Antibody mutations at the interface with a helicase-associated domain-containing protein

The target is a helicase-associated domain-containing protein from Sinomonas atrocyanea.

Target sequence, possibly a single domain: MNRDLHTRFGRDITGLPALRQQGEQEFAARANELSAFMRERDRAPEAAAAHDAAEARLGSWLDGQRAADRRGRLSPHRADALQGVLGRGWSSAR

Starting antibody Fv, numbered sequentially along each chain: VH: EVQLLESGGGLVQPGGSLRLSCAASGFTFSENPMGWVRQAPGKGLEWVSSISDSGGSTYYADSVKGRFTISRDNSKNTLYLQMNSLRAEDTAVYYCAKFSPYLDSSALDYWGQGTLVTVSS VL: DIQMTQSPSSLSASVGDRVTITCRASQYVSDVLNWYQQKPGKAPKLLIYSASSLLSGVPSRFSGSGSGTDFTLTISSLQPEDFATYYCQQDWDSTDTFGQGTKVEIK

A model of the two together, with the target as the first chain:
Amino acid sequence: MNRDLHTRFGRDITGLPALRQQGEQEFAARANELSAFMRERDRAPEAAAAHDAAEARLGSWLDGQRAADRRGRLSPHRADALQGVLGRGWSSAR
Amino acid sequence: EVQLLESGGGLVQPGGSLRLSCAASGFTFSENPMGWVRQAPGKGLEWVSSISDSGGSTYYADSVKGRFTISRDNSKNTLYLQMNSLRAEDTAVYYCAKFSPYLDSSALDYWGQGTLVTVSS
Amino acid sequence: DIQMTQSPSSLSASVGDRVTITCRASQYVSDVLNWYQQKPGKAPKLLIYSASSLLSGVPSRFSGSGSGTDFTLTISSLQPEDFATYYCQQDWDSTDTFGQGTKVEIK
Repeated sequence: MNRDLHTRFGRDITGLPALRQQGEQEFAARANELSAFMRERDRAPEAAAAHDAAEARLGSWLDGQRAADRRGRLSPHRADALQGVLGRGWSSAR
Repeated sequence: EVQLLESGGGLVQPGGSLRLSCAASGFTFSENPMGWVRQAPGKGLEWVSSISDSGGSTYYADSVKGRFTISRDNSKNTLYLQMNSLRAEDTAVYYCAKFSPYLDSSALDYWGQGTLVTVSS
Repeated sequence: DIQMTQSPSSLSASVGDRVTITCRASQYVSDVLNWYQQKPGKAPKLLIYSASSLLSGVPSRFSGSGSGTDFTLTISSLQPEDFATYYCQQDWDSTDTFGQGTKVEIK
């Protein structure tokens, strides 16, 4: 039934509802990963973590969220979620 | 099905003006930031301008600042680019494109087919 | 201004080949890098956003990696429909700078 959904580039099998779902699922997954990291390490993940690829990836993702917030492209709900995990001043970190 | 249809391209002399339009359908236009990207013949992609979903914020490449004005009419689902003081280096195909409001990066997820602007004496 | 430099500018390959295209930013852009495909006479299409996230419906032979300044697009087994020009684009600052493009041609 759904095999035909994967035969072409996204315009044929992804619409705006599917893109919204993909984006929200990805944000939720990264926010959960960040929350777990904060619980275990009591600090924000760093993109420069040379010996921990998972930390480096999560740190890079967080830097991207900070950049989006500074440019006014981060939704209020996502900014609130990140503030809830990281605390005040989360977007002004270097 | 998202559709973006550009119009208003053509031949114009240096120093002249053109107004490009982009008719949008298949999505809630007023909730989506929009942009213009151009491509000179045989060359790569160049971002030109972007506008917020409400039209309250506008951004321009240095190469067009002061000469081009992006605008939108959310009641008509239409994006505009007013191009003044045109130069030969403005010759390009101009694409209307939609930013995704949902992805982690502000990727241009849907593009029109483009309209050709030729500036020559 | 953030300069985006792609390598190579063009390449020739056969169906079934593994193709690797690189993109280097002149400064740190975290993972906010997107990849687009453009076929002759057509508008670009988004393939990958946030360096490595595959847009739904894009074939799994496409993958992206990297963060910071060095990024890679890989096509694991080139197909006839993949002959196109590929562009990277940073979304770190408001200029949304594109790379100069990499043309993938049939050998």

Every verdict on binding here, like every structure, comes from computation and not from measurement.

1. The first mutant is light-chain Y28K+S30Y. Light-chain Y28 lies against target D63 and hydrogen-bonds to it, while light-chain S30 only grazes target S60, D63 and G64. Predicted binding is greatly reduced from that of the starting design, which remains the running best. No reliable complex emerges. Lysine might seem a natural partner for aspartate, but it probably cannot replace the tyrosine ring's packing, and the larger residue at position 30 may also fit poorly.

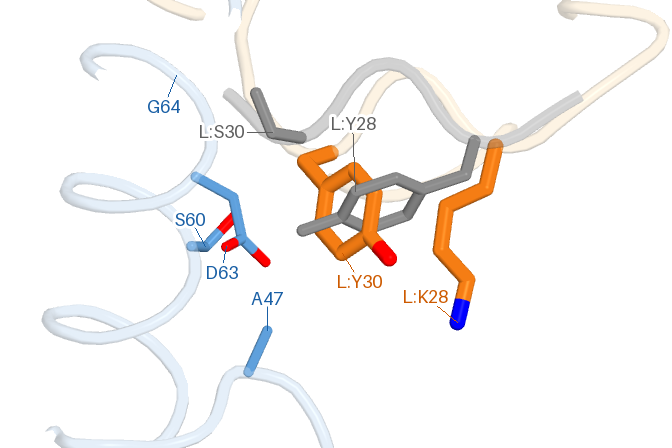
Light-chain Y28K+S30Y near target S60, D63 and G64, with old side chains gray, new ones orange and target residues blue. Here and below, any dashes link polar atoms that lie close in one sampled model; only those that persist from model to model count as bonds in the text.

2. This mutant is heavy-chain F99V + light-chain S56D. The phenylalanine brushes target R73, and the serine shares a backbone hydrogen bond with target Q22. The pair is predicted to be very harmful. With the antibody's placement uncertain, the contacts cannot show which mutation is responsible.

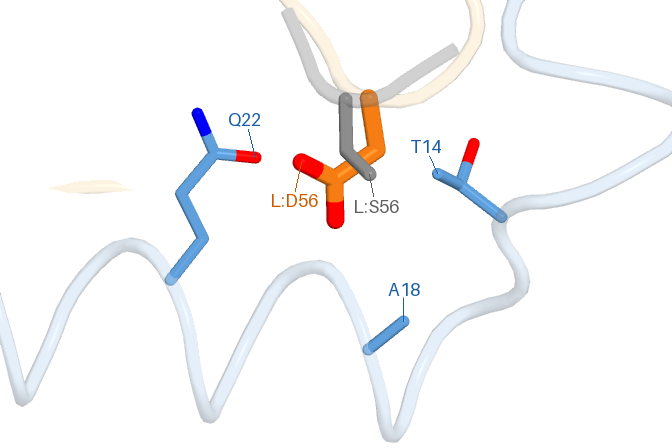
Light-chain S56D, overlaid on the earlier pose, with target T14, A18 and Q22.

3. Heavy-chain S106W + light-chain S30L enlarges two serines. The first rests against target R73, and the second lightly touches target S60, D63 and G64. The mutant is computed to be strongly unfavorable and has no dependable binding mode. One or both sites may lack room for a bulky hydrophobic group.

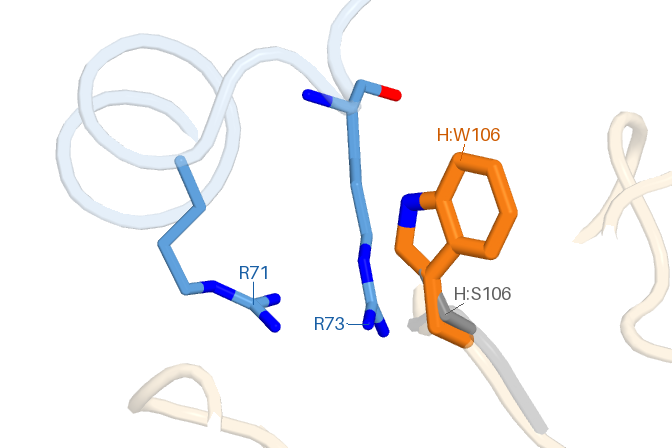
Heavy-chain S106W, overlaid on the earlier pose, with target R71 and R73.

4. In heavy-chain Y110R + light-chain D96G, the outgoing tyrosine contacts target L19 and the aspartate forms a salt bridge with target R73. These mutations are expected to reduce affinity sharply. The new contacts are unresolved, but placing a charge beside a leucine and deleting an ion pair are both plausible costs.

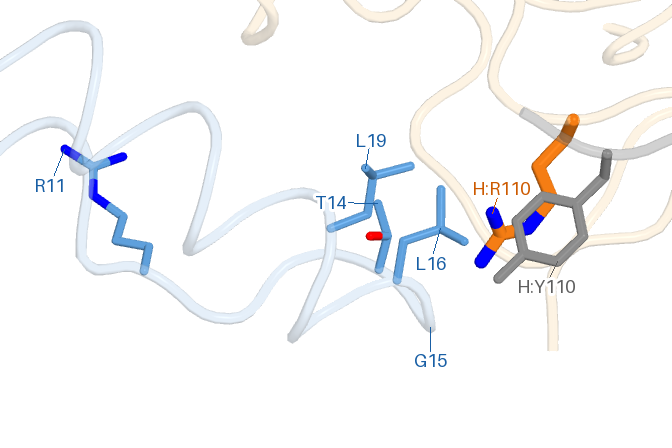
Heavy-chain Y110R with target G15, L16 and L19.

5. Heavy-chain D109W + light-chain V32N replaces an aspartate lying against target L19 and a valine that just reaches target G64. Predicted binding is much reduced, and no trustworthy arrangement is found. The aspartate may have a role that tryptophan cannot fill, although the light-chain mutation could equally be at fault.

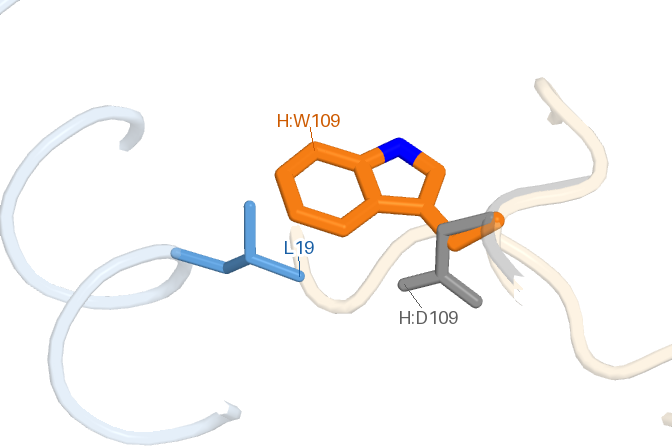
Heavy-chain D109W, overlaid on the earlier pose, with target L19.

6. Heavy-chain L103E alters a CDR-H3 residue in only marginal contact with target L19, G23 and R78. This single mutation is predicted to be severely harmful, leaving the complex ill defined. Such light contacts do not explain the loss. Perhaps the leucine helps shape the loop, or the site is too sheltered from water for a charge, even with an arginine nearby.

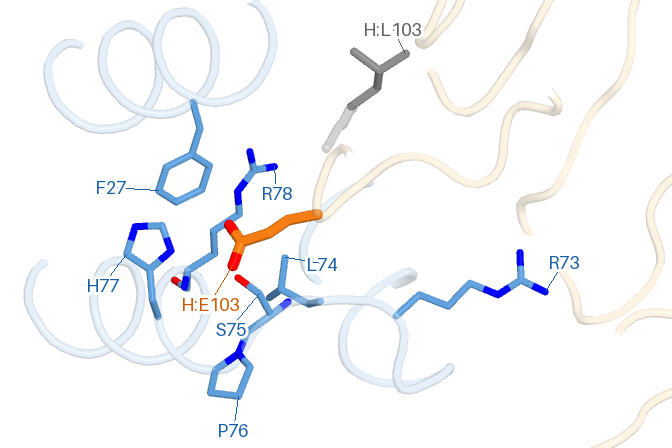
Heavy-chain L103E, overlaid on the earlier pose, with target F27, R73 and R78.

7. The next mutant is heavy-chain D109Y + light-chain L54D. The aspartate sits against target L19, while the leucine makes a backbone hydrogen bond to target Q22. The combination is computed to be highly unfavorable, and it yields no credible pose. A backbone bond need not depend on the side chain, so suspicion leans toward the loss of heavy-chain D109, without proof.

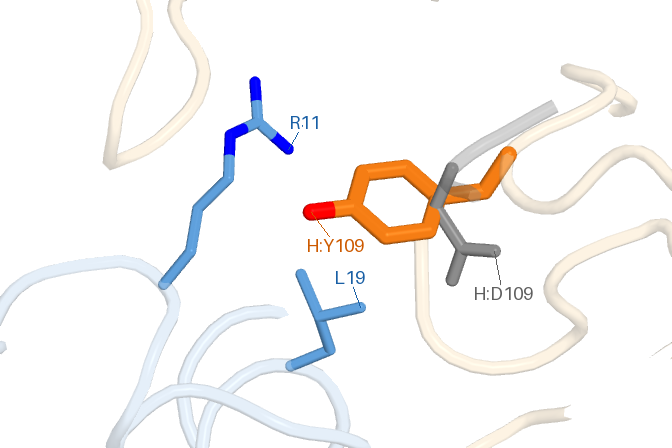
Heavy-chain D109Y with target R11 and L19.

8. Heavy-chain Y102D replaces a tyrosine that leans on target R20, hydrogen-bonds to it and makes a backbone hydrogen bond to target R78. The mutation is expected to reduce affinity greatly, and the bound geometry becomes uncertain. Charge complementarity alone is evidently not enough: a ring can lie along an arginine, offering reach and surface that a short carboxylate lacks.

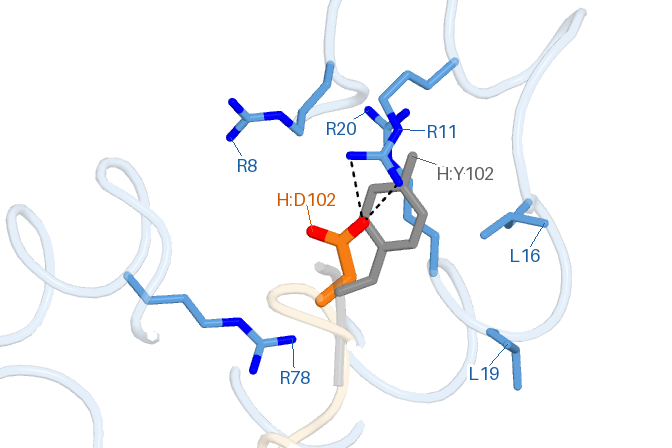
Heavy-chain Y102D with target L16, L19, R20 and R78.

9. Heavy-chain Y59I + light-chain S94L changes two residues on the fringe of target R71. Predicted binding is markedly reduced, with no well-defined complex. The faint original contacts offer no explanation, though effects on the antibody's own loops are possible.

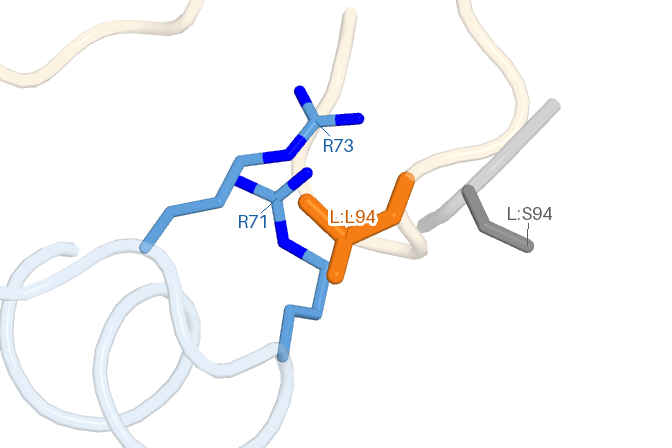
Light-chain S94L, overlaid on the earlier pose, with target R71 and R73.

10. Heavy-chain Y110F + light-chain L54E changes the tyrosine beside target L19 and the leucine whose backbone bonds to target Q22. The pair is predicted to be helpful, and this mutant becomes the running best. Heavy-chain F110 now covers target G15 and L16 as well as L19, while light-chain E54 keeps the backbone bond. Losing the hydroxyl may let the ring settle onto this nonpolar patch, but neither mutation is tested alone.

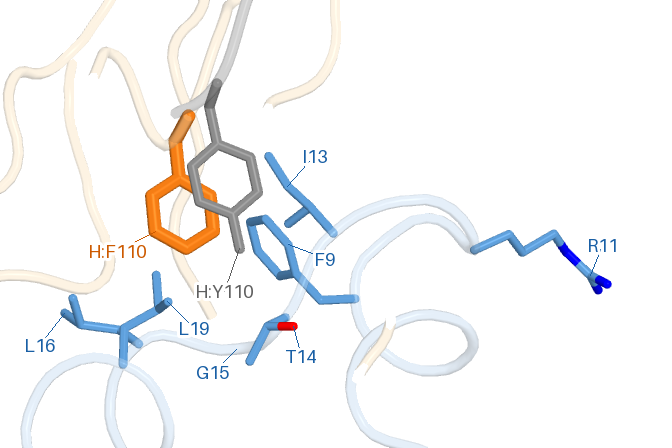
Heavy-chain Y110F with target G15, L16 and L19.

11. Heavy-chain D109L puts a hydrophobic residue in place of the aspartate adjoining target L19. Relative to the new running best, it is computed to be very unfavorable. The leucine still meets target L19, and heavy-chain P33 and Y59 gain contact with target R73 and R71, respectively. However, light-chain Y28, S30 and Y49 lose their packing against target D63, S60 and Q22. Such distant changes suggest that the aspartate supports the base of CDR-H3 and thereby the seating of the whole antibody.

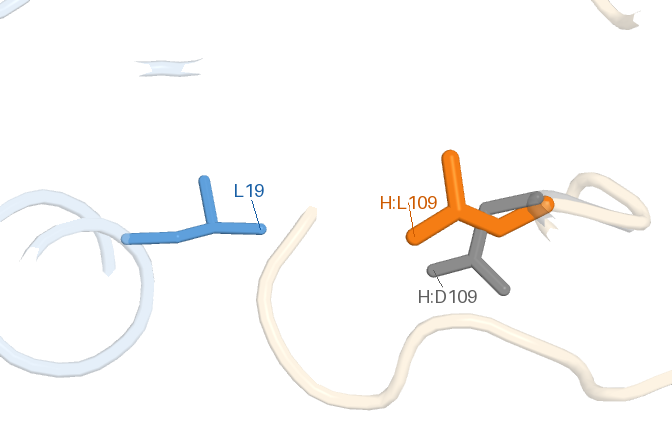
Heavy-chain D109L with target L19, the old binder overlaid on the new pose.

12. Heavy-chain D109G + light-chain D96Q removes two carboxylates, the first next to target L19 and the second now salt-bridged to both target R71 and R73. Predicted binding is drastically reduced, and the partners cannot be placed with confidence. Lost loop support, lost charge pairing or both could account for this.

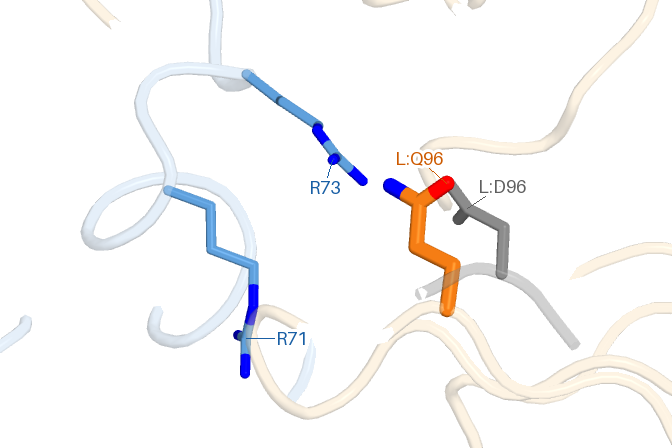
Light-chain D96Q with target R71 and R73.

13. Light-chain D91N neutralizes an aspartate that forms salt bridges with target R71 and R73 and a backbone hydrogen bond with R71. The mutation is expected to enhance affinity greatly, and it joins the running best. The asparagine keeps the backbone bond and gives up the salt bridges. Elsewhere, heavy-chain D104 gains a hydrogen bond to target Q65, and light-chain T95 gains a backbone bond to target R71. Since light-chain D96 already pairs with both arginines, a second acid may cost more in repulsion and desolvation than it returns.

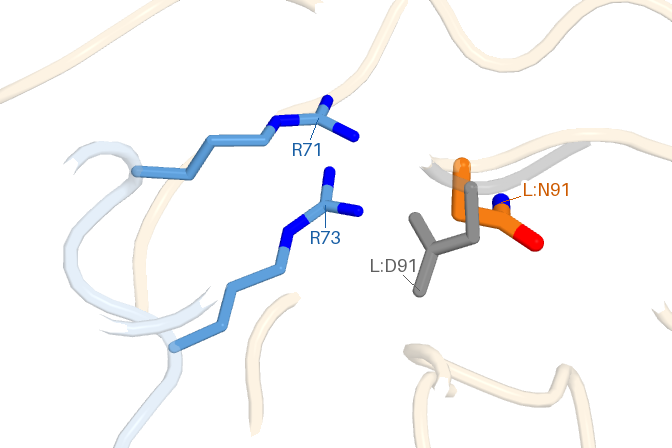
Light-chain D91N with target R71 and R73.

14. In heavy-chain F110T + light-chain S53Y, the outgoing phenylalanine lies across target L16 and L19, and the serine scarcely reaches target E26. The mutant is predicted to be strongly harmful. Light-chain Y53 packs against target E26 and hydrogen-bonds to target R30, and light-chain L55 gains contact with target L19. Yet heavy-chain T110 makes no lasting contact, and light-chain T95 loses its bond to target R71. The gains probably fail to repay the loss of the ring over the two leucines.

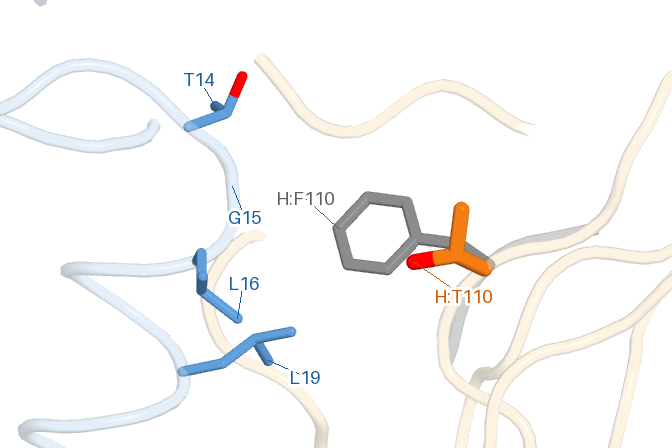
Heavy-chain F110T with target G15, L16 and L19.

15. Heavy-chain P101V + light-chain W92F replaces a proline with no persistent target contact and a tryptophan resting on target D63 and A67. Predicted binding is improved, and both mutations enter the running best. The phenylalanine keeps the tryptophan's packing partners, while the valine just brushes target R78. Light-chain L55 gains packing against target L19, and light-chain S56 regains its backbone bond to target Q22. A smaller ring or a less constrained CDR-H3 may ease the fit, but their effects cannot be separated.

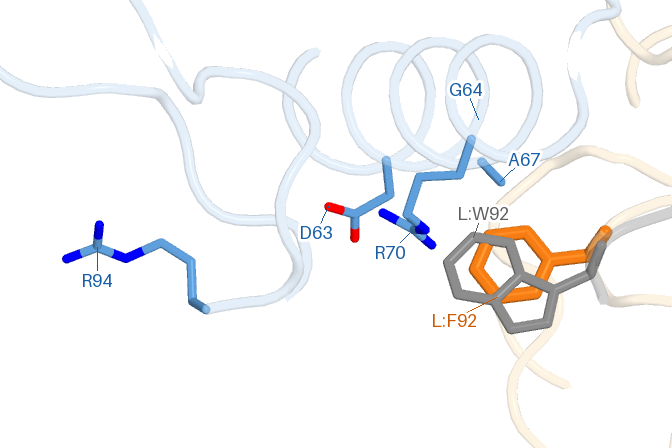
Light-chain W92F with target D63, G64 and A67.

16. Light-chain S30D+D31A shifts a negative charge by one position in CDR-L1. Both original residues contact target S60, and the serine also meets target D63. The shift is computed to be highly unfavorable. Light-chain D30 sits close to the like charge of target D63, light-chain A31 hardly reaches target S60, and light-chain Y28 loses its hold on D63. Although heavy-chain Y102 gains contact with target L16, heavy-chain D104 loses its salt bridge to target R78 and approaches target E26. Repulsion at D63 plausibly unsettles the wider interface.

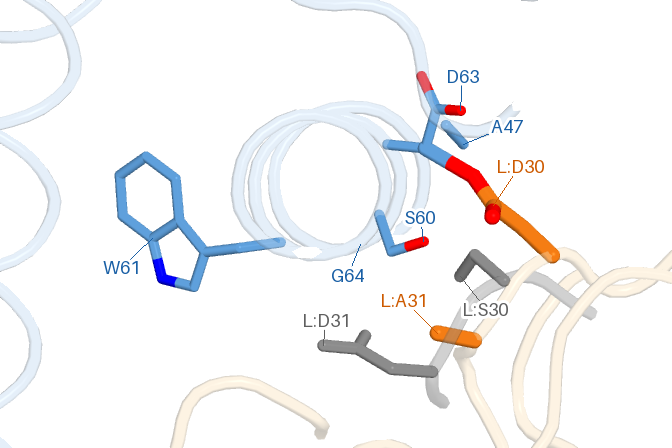
Light-chain S30D+D31A with target S60, W61, D63 and G64.

17. Heavy-chain F27V+D109L changes a phenylalanine that now only skims target L16, together with the aspartate beside target L19. The mutant is expected to reduce affinity substantially. Both new side chains make only slight contact, and heavy-chain V2, heavy-chain F110 and light-chain Y49 lose their packing against target L16, L19 and Q22, respectively. Because heavy-chain D109L is predicted to be harmful by itself, it may suffice to explain the result.

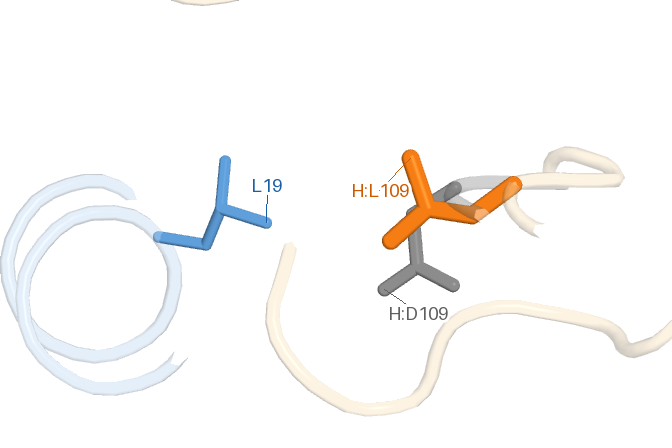
Heavy-chain D109L with target L19.

The best design overall is mutant 15, which carries heavy-chain P101V+Y110F and light-chain L54E+D91N+W92F. Its predicted binding is greatly improved over the start, and its interface is modelled with confidence.

Final antibody Fv: VH: EVQLLESGGGLVQPGGSLRLSCAASGFTFSENPMGWVRQAPGKGLEWVSSISDSGGSTYYADSVKGRFTISRDNSKNTLYLQMNSLRAEDTAVYYCAKFSVYLDSSALDFWGQGTLVTVSS VL: DIQMTQSPSSLSASVGDRVTITCRASQYVSDVLNWYQQKPGKAPKLLIYSASSELSGVPSRFSGSGSGTDFTLTISSLQPEDFATYYCQQNFDSTDTFGQGTKVEIK

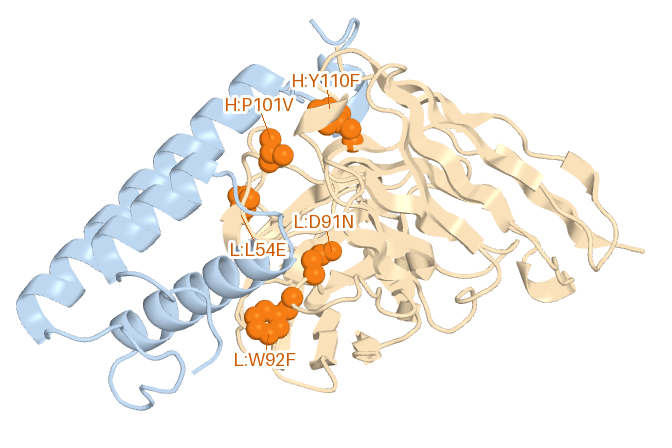
The final complex, with the target pale blue, the binder pale orange and side chains that differ from the start as orange spheres.

The predictions favor nonpolar cover for target L16 and L19, supplied by an aromatic ring at heavy-chain 110 together with heavy-chain V2 and L103 and light-chain L55. They favor tyrosine at heavy-chain 102 against target L19 and R20, and aspartate at heavy-chain 109, probably for structural support. Heavy-chain D104, never varied, pairs with target R78 and hydrogen-bonds to target W61 and Q65, while light-chain Y49, also unvaried, bonds to target Q22 and E26.

At target R71 and R73, the preferred arrangement is an acid at light-chain 96, a neutral amide at light-chain 91 and backbone hydrogen bonds from CDR-L3. The target helix from S60 to A67 is met by aromatic rings at light-chain 28 and 92 and a small, neutral serine at light-chain 30.

The predictions argue most directly against acids at heavy-chain 102 or 103 and against leucine at heavy-chain 109, where every other replacement tried also accompanies a large predicted loss. Paired mutations add less certain warnings against removing the ring at heavy-chain 110, neutralizing light-chain D96, enlarging the serines at heavy-chain 106 or light-chain 30, and placing an acid beside target D63. Although this site is rich in arginine, the predictions favor a few well-placed carboxylates among aromatic and neutral polar groups over additional negative charge.